# Side-chain swaps in a minibinder against SixA

The target is the bacterial phosphohistidine phosphatase SixA.

Target sequence: MTLELLIVRHAIAVDREAGWEDADRPLTLKGVARLEKAVAGLTRHGVALDRILVSPWRRAQETAERLAVLLDRGEVVTTEELARAPRKELLRELRSGERVAVVGHEPWLGELCAWLCTGKRELGSHFAMKKAGAATLFGDAAPGGMALTAFLPPKVLRRMAP

Starting binder sequence: MEIKVKDLPPEDKARERTSYFTELIEEYKGSEAGYIFNYFFNVFEARLAAAGEDELEEVVEEFKSDIQDDAIKSLEDGGLLSDEEIEELVRKLN

A model of the two together, with the target as the first chain:
Amino acid sequence: MTLELLIVRHAIAVDREAGWEDADRPLTLKGVARLEKAVAGLTRHGVALDRILVSPWRRAQETAERLAVLLDRGEVVTTEELARAPRKELLRELRSGERVAVVGHEPWLGELCAWLCTGKRELGSHFAMKKAGAATLFGDAAPGGMALTAFLPPKVLRRMAP
Amino acid sequence: MEIKVKDLPPEDKARERTSYFTELIEEYKGSEAGYIFNYFFNVFEARLAAAGEDELEEVVEEFKSDIQDDAIKSLEDGGLLSDEEIEELVRKLN
């Protein structure tokens, strides 16, 4: 059985110069409002999830909390592998036969997408995502083993919302 | 400029069959539609560059069949193009 993977970049967070420690920067009110619409867009696209993997950093955690409405019966699982450049350890957390989301950060999500779709993580800058944007992949969690099935920039997702 | 496909190396013949997508990316440069097209095209280019000669046709057909449809679906769902623009794109892809 193959994997259905949703890659999501965390929503808009407060700026680094706003006095927060980087890992503790929360989403802005604008970021939350736009994320809610993007989640509604994902629902309209037909996204349903068994599990969400998420970076331990606050902005990713807060993004995953809102994405959790897409979970059927699964859980949100924190992993340090989404707070660093992608490694085979991250791929081992992606189980065949699941509908799983990963919530993380650039430039690492672009690297992950490139790695899974082409085998070449050095192409990551060509796969950069906007905050609250999403990509869907289908296939095997291996380098070059997945097809890109949808690319959904945040403006597209918001336009899809009712 | 006219390119004679029959005189190209096998991989460049494959690229010529999809050269219209390079024109699409340029036509929509700077827009959300262009961003979506470029994302799918980057996957295709990387796969084509890595493919052996006996895999080129499969890579081209996969791009035409699945990736093009999925990109158009995103444009359609996002309301980025009119019905007329979608019809024109579908005609150009056939």

Nothing here is measured; every structure and every effect on binding is a computed prediction.

## Round 1: R47V

R47V replaces an arginine in the binder's helix 2 that has no lasting contact with the target. The R47V form is predicted to grip the target far less tightly. It cannot be placed on SixA with confidence, and the contacts do not explain why. The starting design remains the current lead.

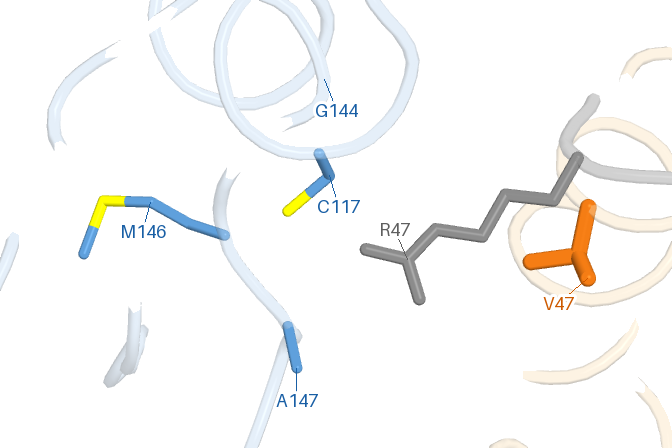
R47V overlaid on the earlier pose, with the old side chain gray, the new one orange, and target C117, G144, M146 and A147 blue. Throughout, dashed lines are the polar contacts of just the one model drawn; a bond that most other predictions lack is treated as absent in the text.

## Round 2: D70S

D70S changes a helix 3 aspartate with no steady target partner. The swap leaves the design a stronger predicted binder and is kept.

The pose shifts, and S70 rests against target T149 and hydrogen-bonds to its backbone. The backbones of binder G78 and G79 also gain hydrogen bonds to target R159. A small, neutral hydroxyl probably suits this target strand better than a carboxylate, which is costly to remove from water.

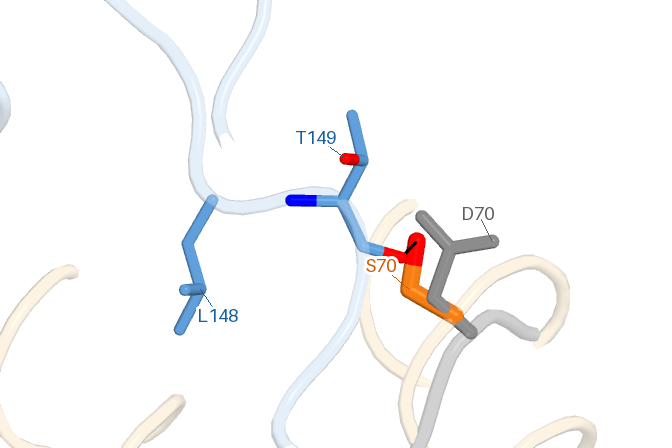
D70S beside target L148 and T149.

## Round 3: E11L and D77Y

E11L alters a helix 1 residue with no regular target contact. D77Y replaces a helix 3 aspartate that hydrogen-bonds to target H45 and touches M160. With both tried together, modelled binding rises, and the pair joins the current lead.

L11 stays unengaged, while Y77 lies against target H45, L152 and M160. Binder F40 gains contact with target T149 and F151, and binder E32 loses target K155. The aromatic ring plausibly covers this largely nonpolar patch better, although neither swap is tested alone.

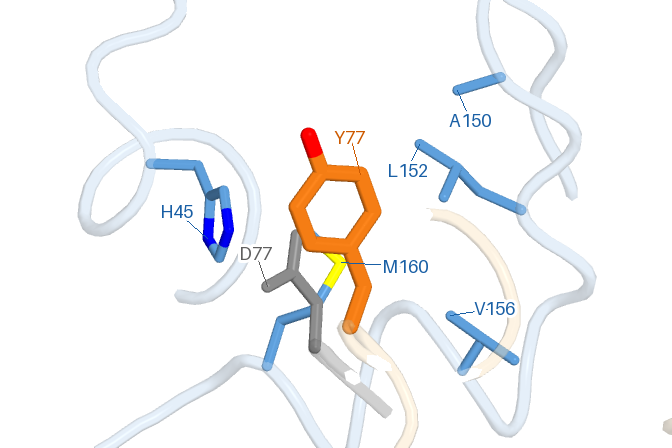
D77Y among target H45, A150, L152, V156 and M160.

## Round 4: K73M and G79D

K73M changes an unengaged helix 3 lysine, and G79D changes the loop glycine whose backbone bonds to target R159. The call for this pair is that predicted binding is up, so both carry forward.

M73 settles against target H45, while D79 only grazes R159. Binder Y35 gains a hydrogen bond to the target K130 backbone, though binder F40 and L80 lose target T149 and V156, respectively. Methionine's nonpolar packing may help, but its share cannot be separated.

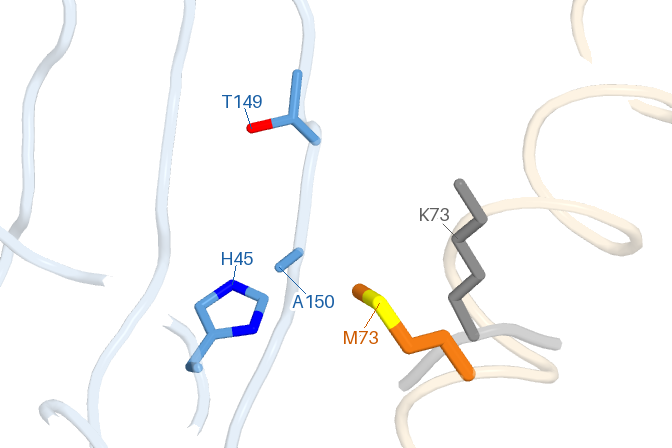
K73M near target H45, T149 and A150.

## Round 5: S70D and E76K

S70D replaces the serine bonded to the target T149 backbone, and E76K reverses a helix 3 charge with no steady partner. Engineered into the current lead, the swaps greatly loosen predicted binding and are dropped.

D70 touches T149 without the hydrogen bond, K76 engages nothing, and binder F40 loses target F151. Charged aspartate cannot donate a hydrogen bond as serine's hydroxyl can, which may contribute.

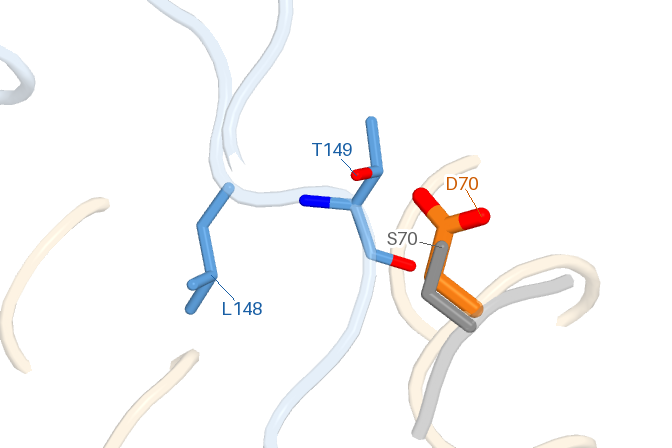
S70D beside target L148 and T149.

## Round 6: E27K and S70D

E27K changes a helix 1 glutamate with no lasting target contact, while S70D replaces the partner of target T149. This form is predicted to grip less tightly, and the current lead stands.

The binder adopts a different pose, with K27 unengaged. D70 forms a salt bridge with target R9, hydrogen-bonds to H10 and the E106 backbone, and presses against H105 and E106. These contacts apparently do not make up for the original arrangement.

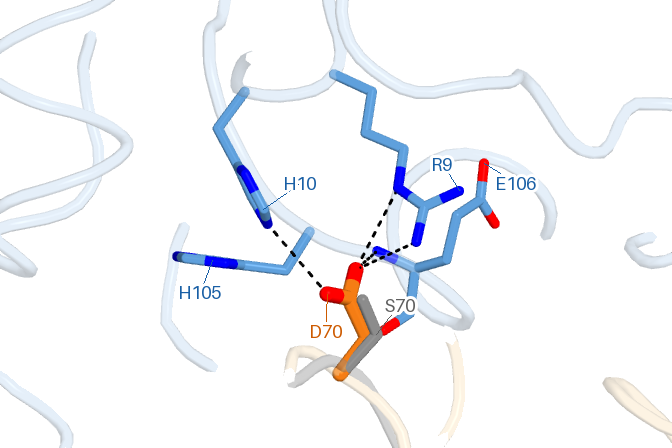
S70D near target R9, H10, H105 and E106, with the old binder overlaid on the new pose.

## Round 7: S70D

S70D alone replaces the serine that bonds to the target T149 backbone. It leaves the design a weaker predicted binder, so serine stays.

The pose changes again, with D70 pairing with target R9 and R59 and contacting H10, H105 and E106. This round isolates the swap. The carboxylate probably fits poorly beside T149 and finds basic partners elsewhere, so new salt bridges need not signal a better interface.

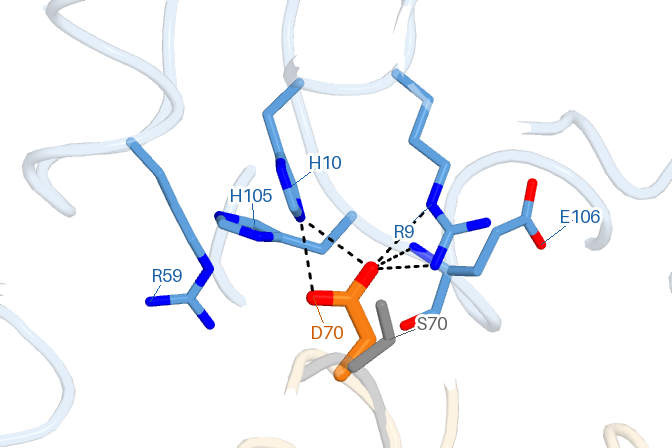
S70D near target R9, H10, R59, H105 and E106, with the old binder superimposed on the new pose.

## Round 8: P9S and S70D

P9S changes a binder loop proline with no steady target contact, and S70D replaces the serine bonded to target T149. With this pair tried, modelled binding drops, and neither is kept.

S9 finds no partner. In another altered pose, D70 joins target R9, H10, R59, H105 and E106. The resemblance to round 7 suggests that S70D is enough to explain the loss.

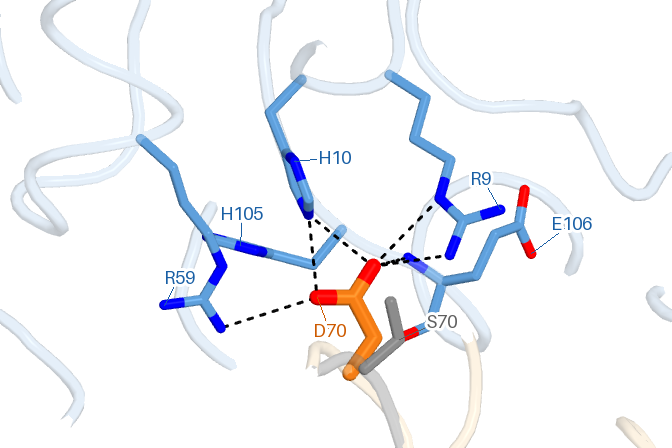
S70D among target R9, H10, R59, H105 and E106, with the old binder aligned to the new pose.

## Round 9: R17Y and E76K

R17Y in helix 1 and E76K in helix 3 both change residues without lasting target contacts. The call here is that predicted binding is up, and both enter the current lead.

Neither new side chain engages SixA, although binder D79 now packs against target R159. The contacts offer no direct explanation. E76K is tolerated here, which points toward S70D as the main problem in round 5.

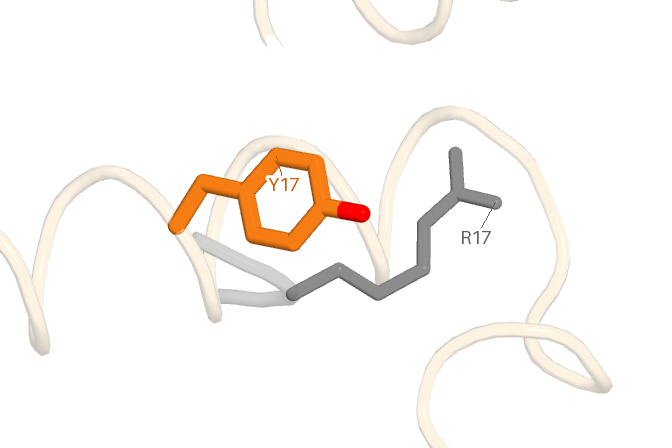
R17Y with the old binder overlaid on the new pose and no target residue near enough to draw.

## Round 10: N42H and D79E

N42H replaces a helix 2 asparagine that bonds to the target H126 backbone and touches H126 and F127. D79E lengthens the aspartate salt-bridged to target R159. Built into the current lead, the swaps loosen predicted binding and are discarded.

H42 retains the packing but bonds to the H126 side chain instead, and E79 scarcely meets R159. Both positions may depend on exact side-chain reach, though either swap could cause the loss.

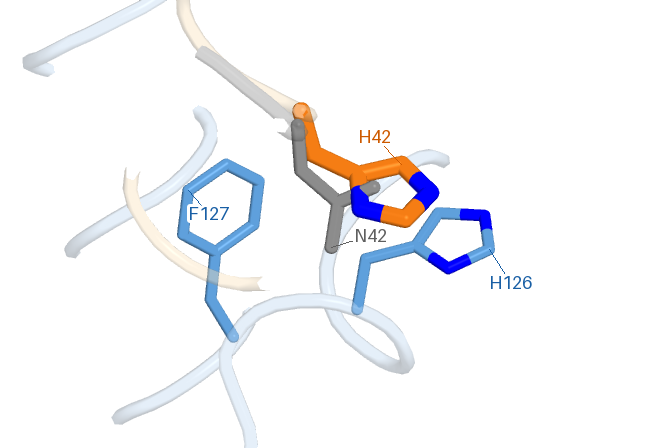
N42H beside target H126 and F127.

## Round 11: E32S and M73A

E32S shortens a helix 2 glutamate that forms a salt bridge with target K130 and touches K155. M73A trims the methionine resting on target H45. This form is predicted to grip far less tightly and is set aside.

S32 only brushes target K155 and V156, A73 loses contact, and binder I36 loses target F151. The missing charge pair and the reduced packing are both plausible causes.

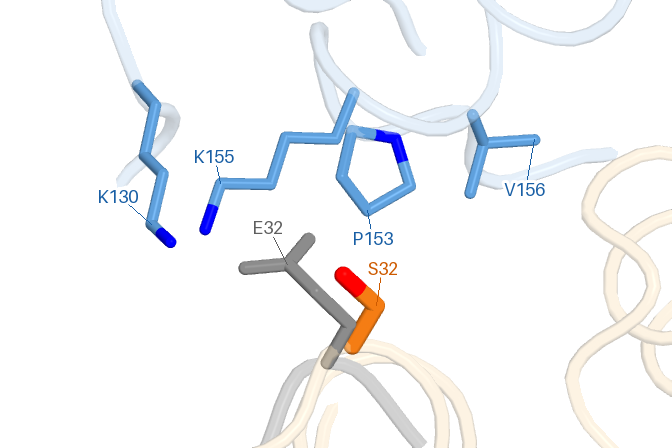
E32S near target K130, P153, K155 and V156.

## Round 12: Y39M and N42T

Y39M replaces a helix 2 tyrosine that contacts target C113, F127, L148 and F151 and bonds to the F127 backbone. N42T replaces the asparagine bonded to the target H126 backbone. Together they leave a much weaker predicted binder, so the current lead is unchanged.

M39 loses C113 and the hydrogen bond. T42 touches target L123, H126 and F127 but bonds to the H126 side chain. Binder Y35 leaves target K130 for the S125 and H126 backbones. Losing the ring and the original backbone bonds probably outweighs these gains, though the swaps' shares are unknown.

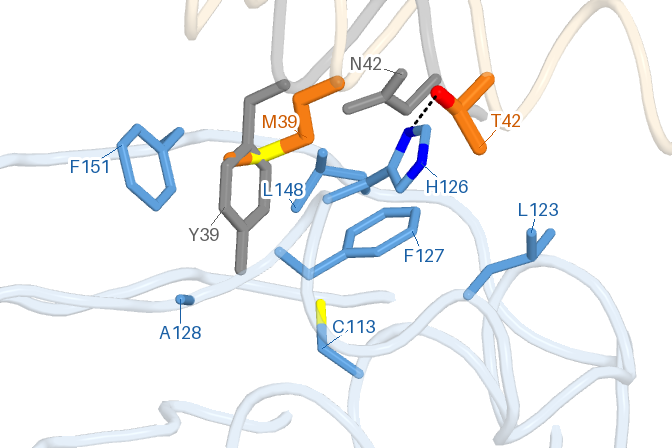
Y39M and N42T among target C113, L123, H126, F127, L148 and F151.

## Round 13: P9S and S70D

As in round 8, P9S changes the unengaged loop proline and S70D the serine bonded to target T149. On this try, modelled binding drops sharply, and the pair is rejected.

S9 stays free, while D70 meets target R9, H10, H105 and E106 in a different pose. The same sequence gives a larger loss this time, so the direction is more trustworthy than the size.

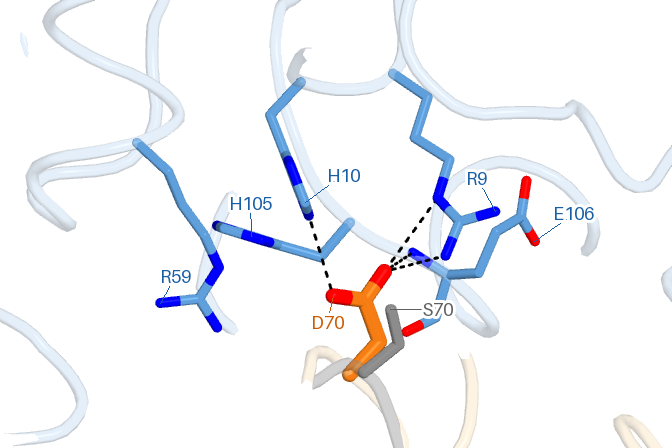
S70D by target R9, H10, R59, H105 and E106, with the old binder placed on the new pose.

## Round 14: V43I and L80F

V43I enlarges a helix 2 valine touching target F127, and L80F enlarges a loop leucine that grazes target V156. The call for this pair is that predicted binding is about flat, and the current lead stays.

I43 adds target C117 and L148, and F80 lies against K155 and V156. However, binder N42 loses its bond to the target H126 backbone, and binder D79 loses target R159. Extra packing and lost polar contacts may cancel.

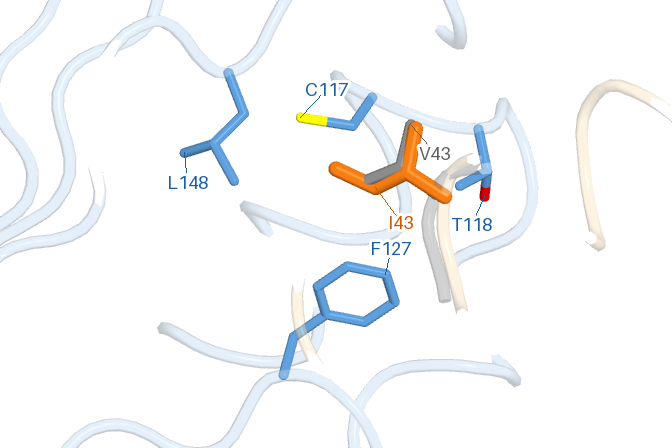
V43I among target C117, T118, F127 and L148.

## Round 15: Y35F and G78L

Y35F removes the hydroxyl from a helix 2 tyrosine that bonds to the target A128 and K130 backbones and touches K130, F151 and P153. G78L replaces a helix 3 glycine that skims target V156 and R159. Engineered into the current lead, the swaps greatly loosen predicted binding and are not kept.

F35 keeps the packing without the hydrogen bonds. L78 meets target K155 and V156, while binder D79 loses its salt bridge to R159. The missing hydroxyl, new bulk beside the loop, or both may be responsible.

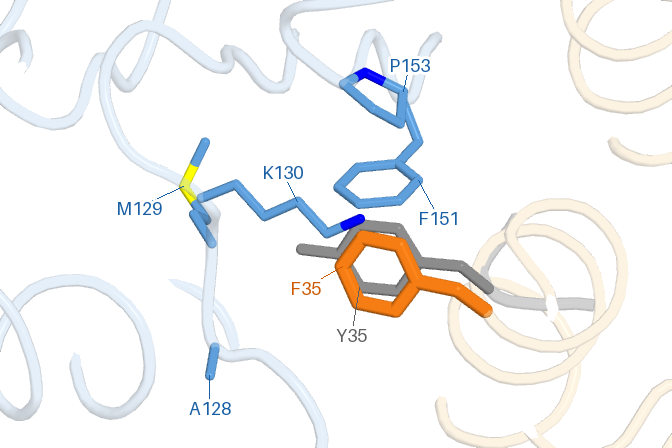
Y35F near target A128, M129, K130, F151 and P153.

## The best design and what SixA wants

The best design comes from round 9 and is predicted to bind far better than the start. It carries E11L, R17Y, D70S, K73M, E76K, D77Y and G79D.

Final binder sequence: MEIKVKDLPPLDKAREYTSYFTELIEEYKGSEAGYIFNYFFNVFEARLAAAGEDELEEVVEEFKSDIQDSAIMSLKYGDLLSDEEIEELVRKLN

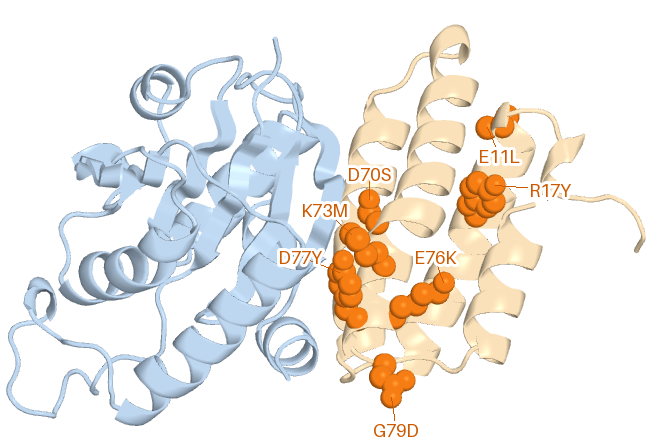
The final complex, with the target pale blue, the binder pale orange and side chains changed from the start as orange spheres.

The predictions favor a nonpolar core held by hydrogen bonds to the target's backbone. On binder helix 2, Y35, I36, Y39, F40 and V43 cover the patch around target F127, L148, F151 and P153. Y35, Y39, N42 and R47 supply backbone bonds, with R47 reaching target C117 and M146 in the final complex.

On helix 3, they favor small hydroxyls, S70 and S74, against the target T149 and F151 backbones, and larger side chains, M73 and Y77, over target H45. Acidic binder residues E32 and D79 pair with target K130 and R159.

The clearest things to avoid are aspartate at 70 and valine at 47, each tested alone. Paired swaps also argue, less directly, against replacing Y35, Y39 or N42, trimming E32 or M73, or enlarging G78 or D79.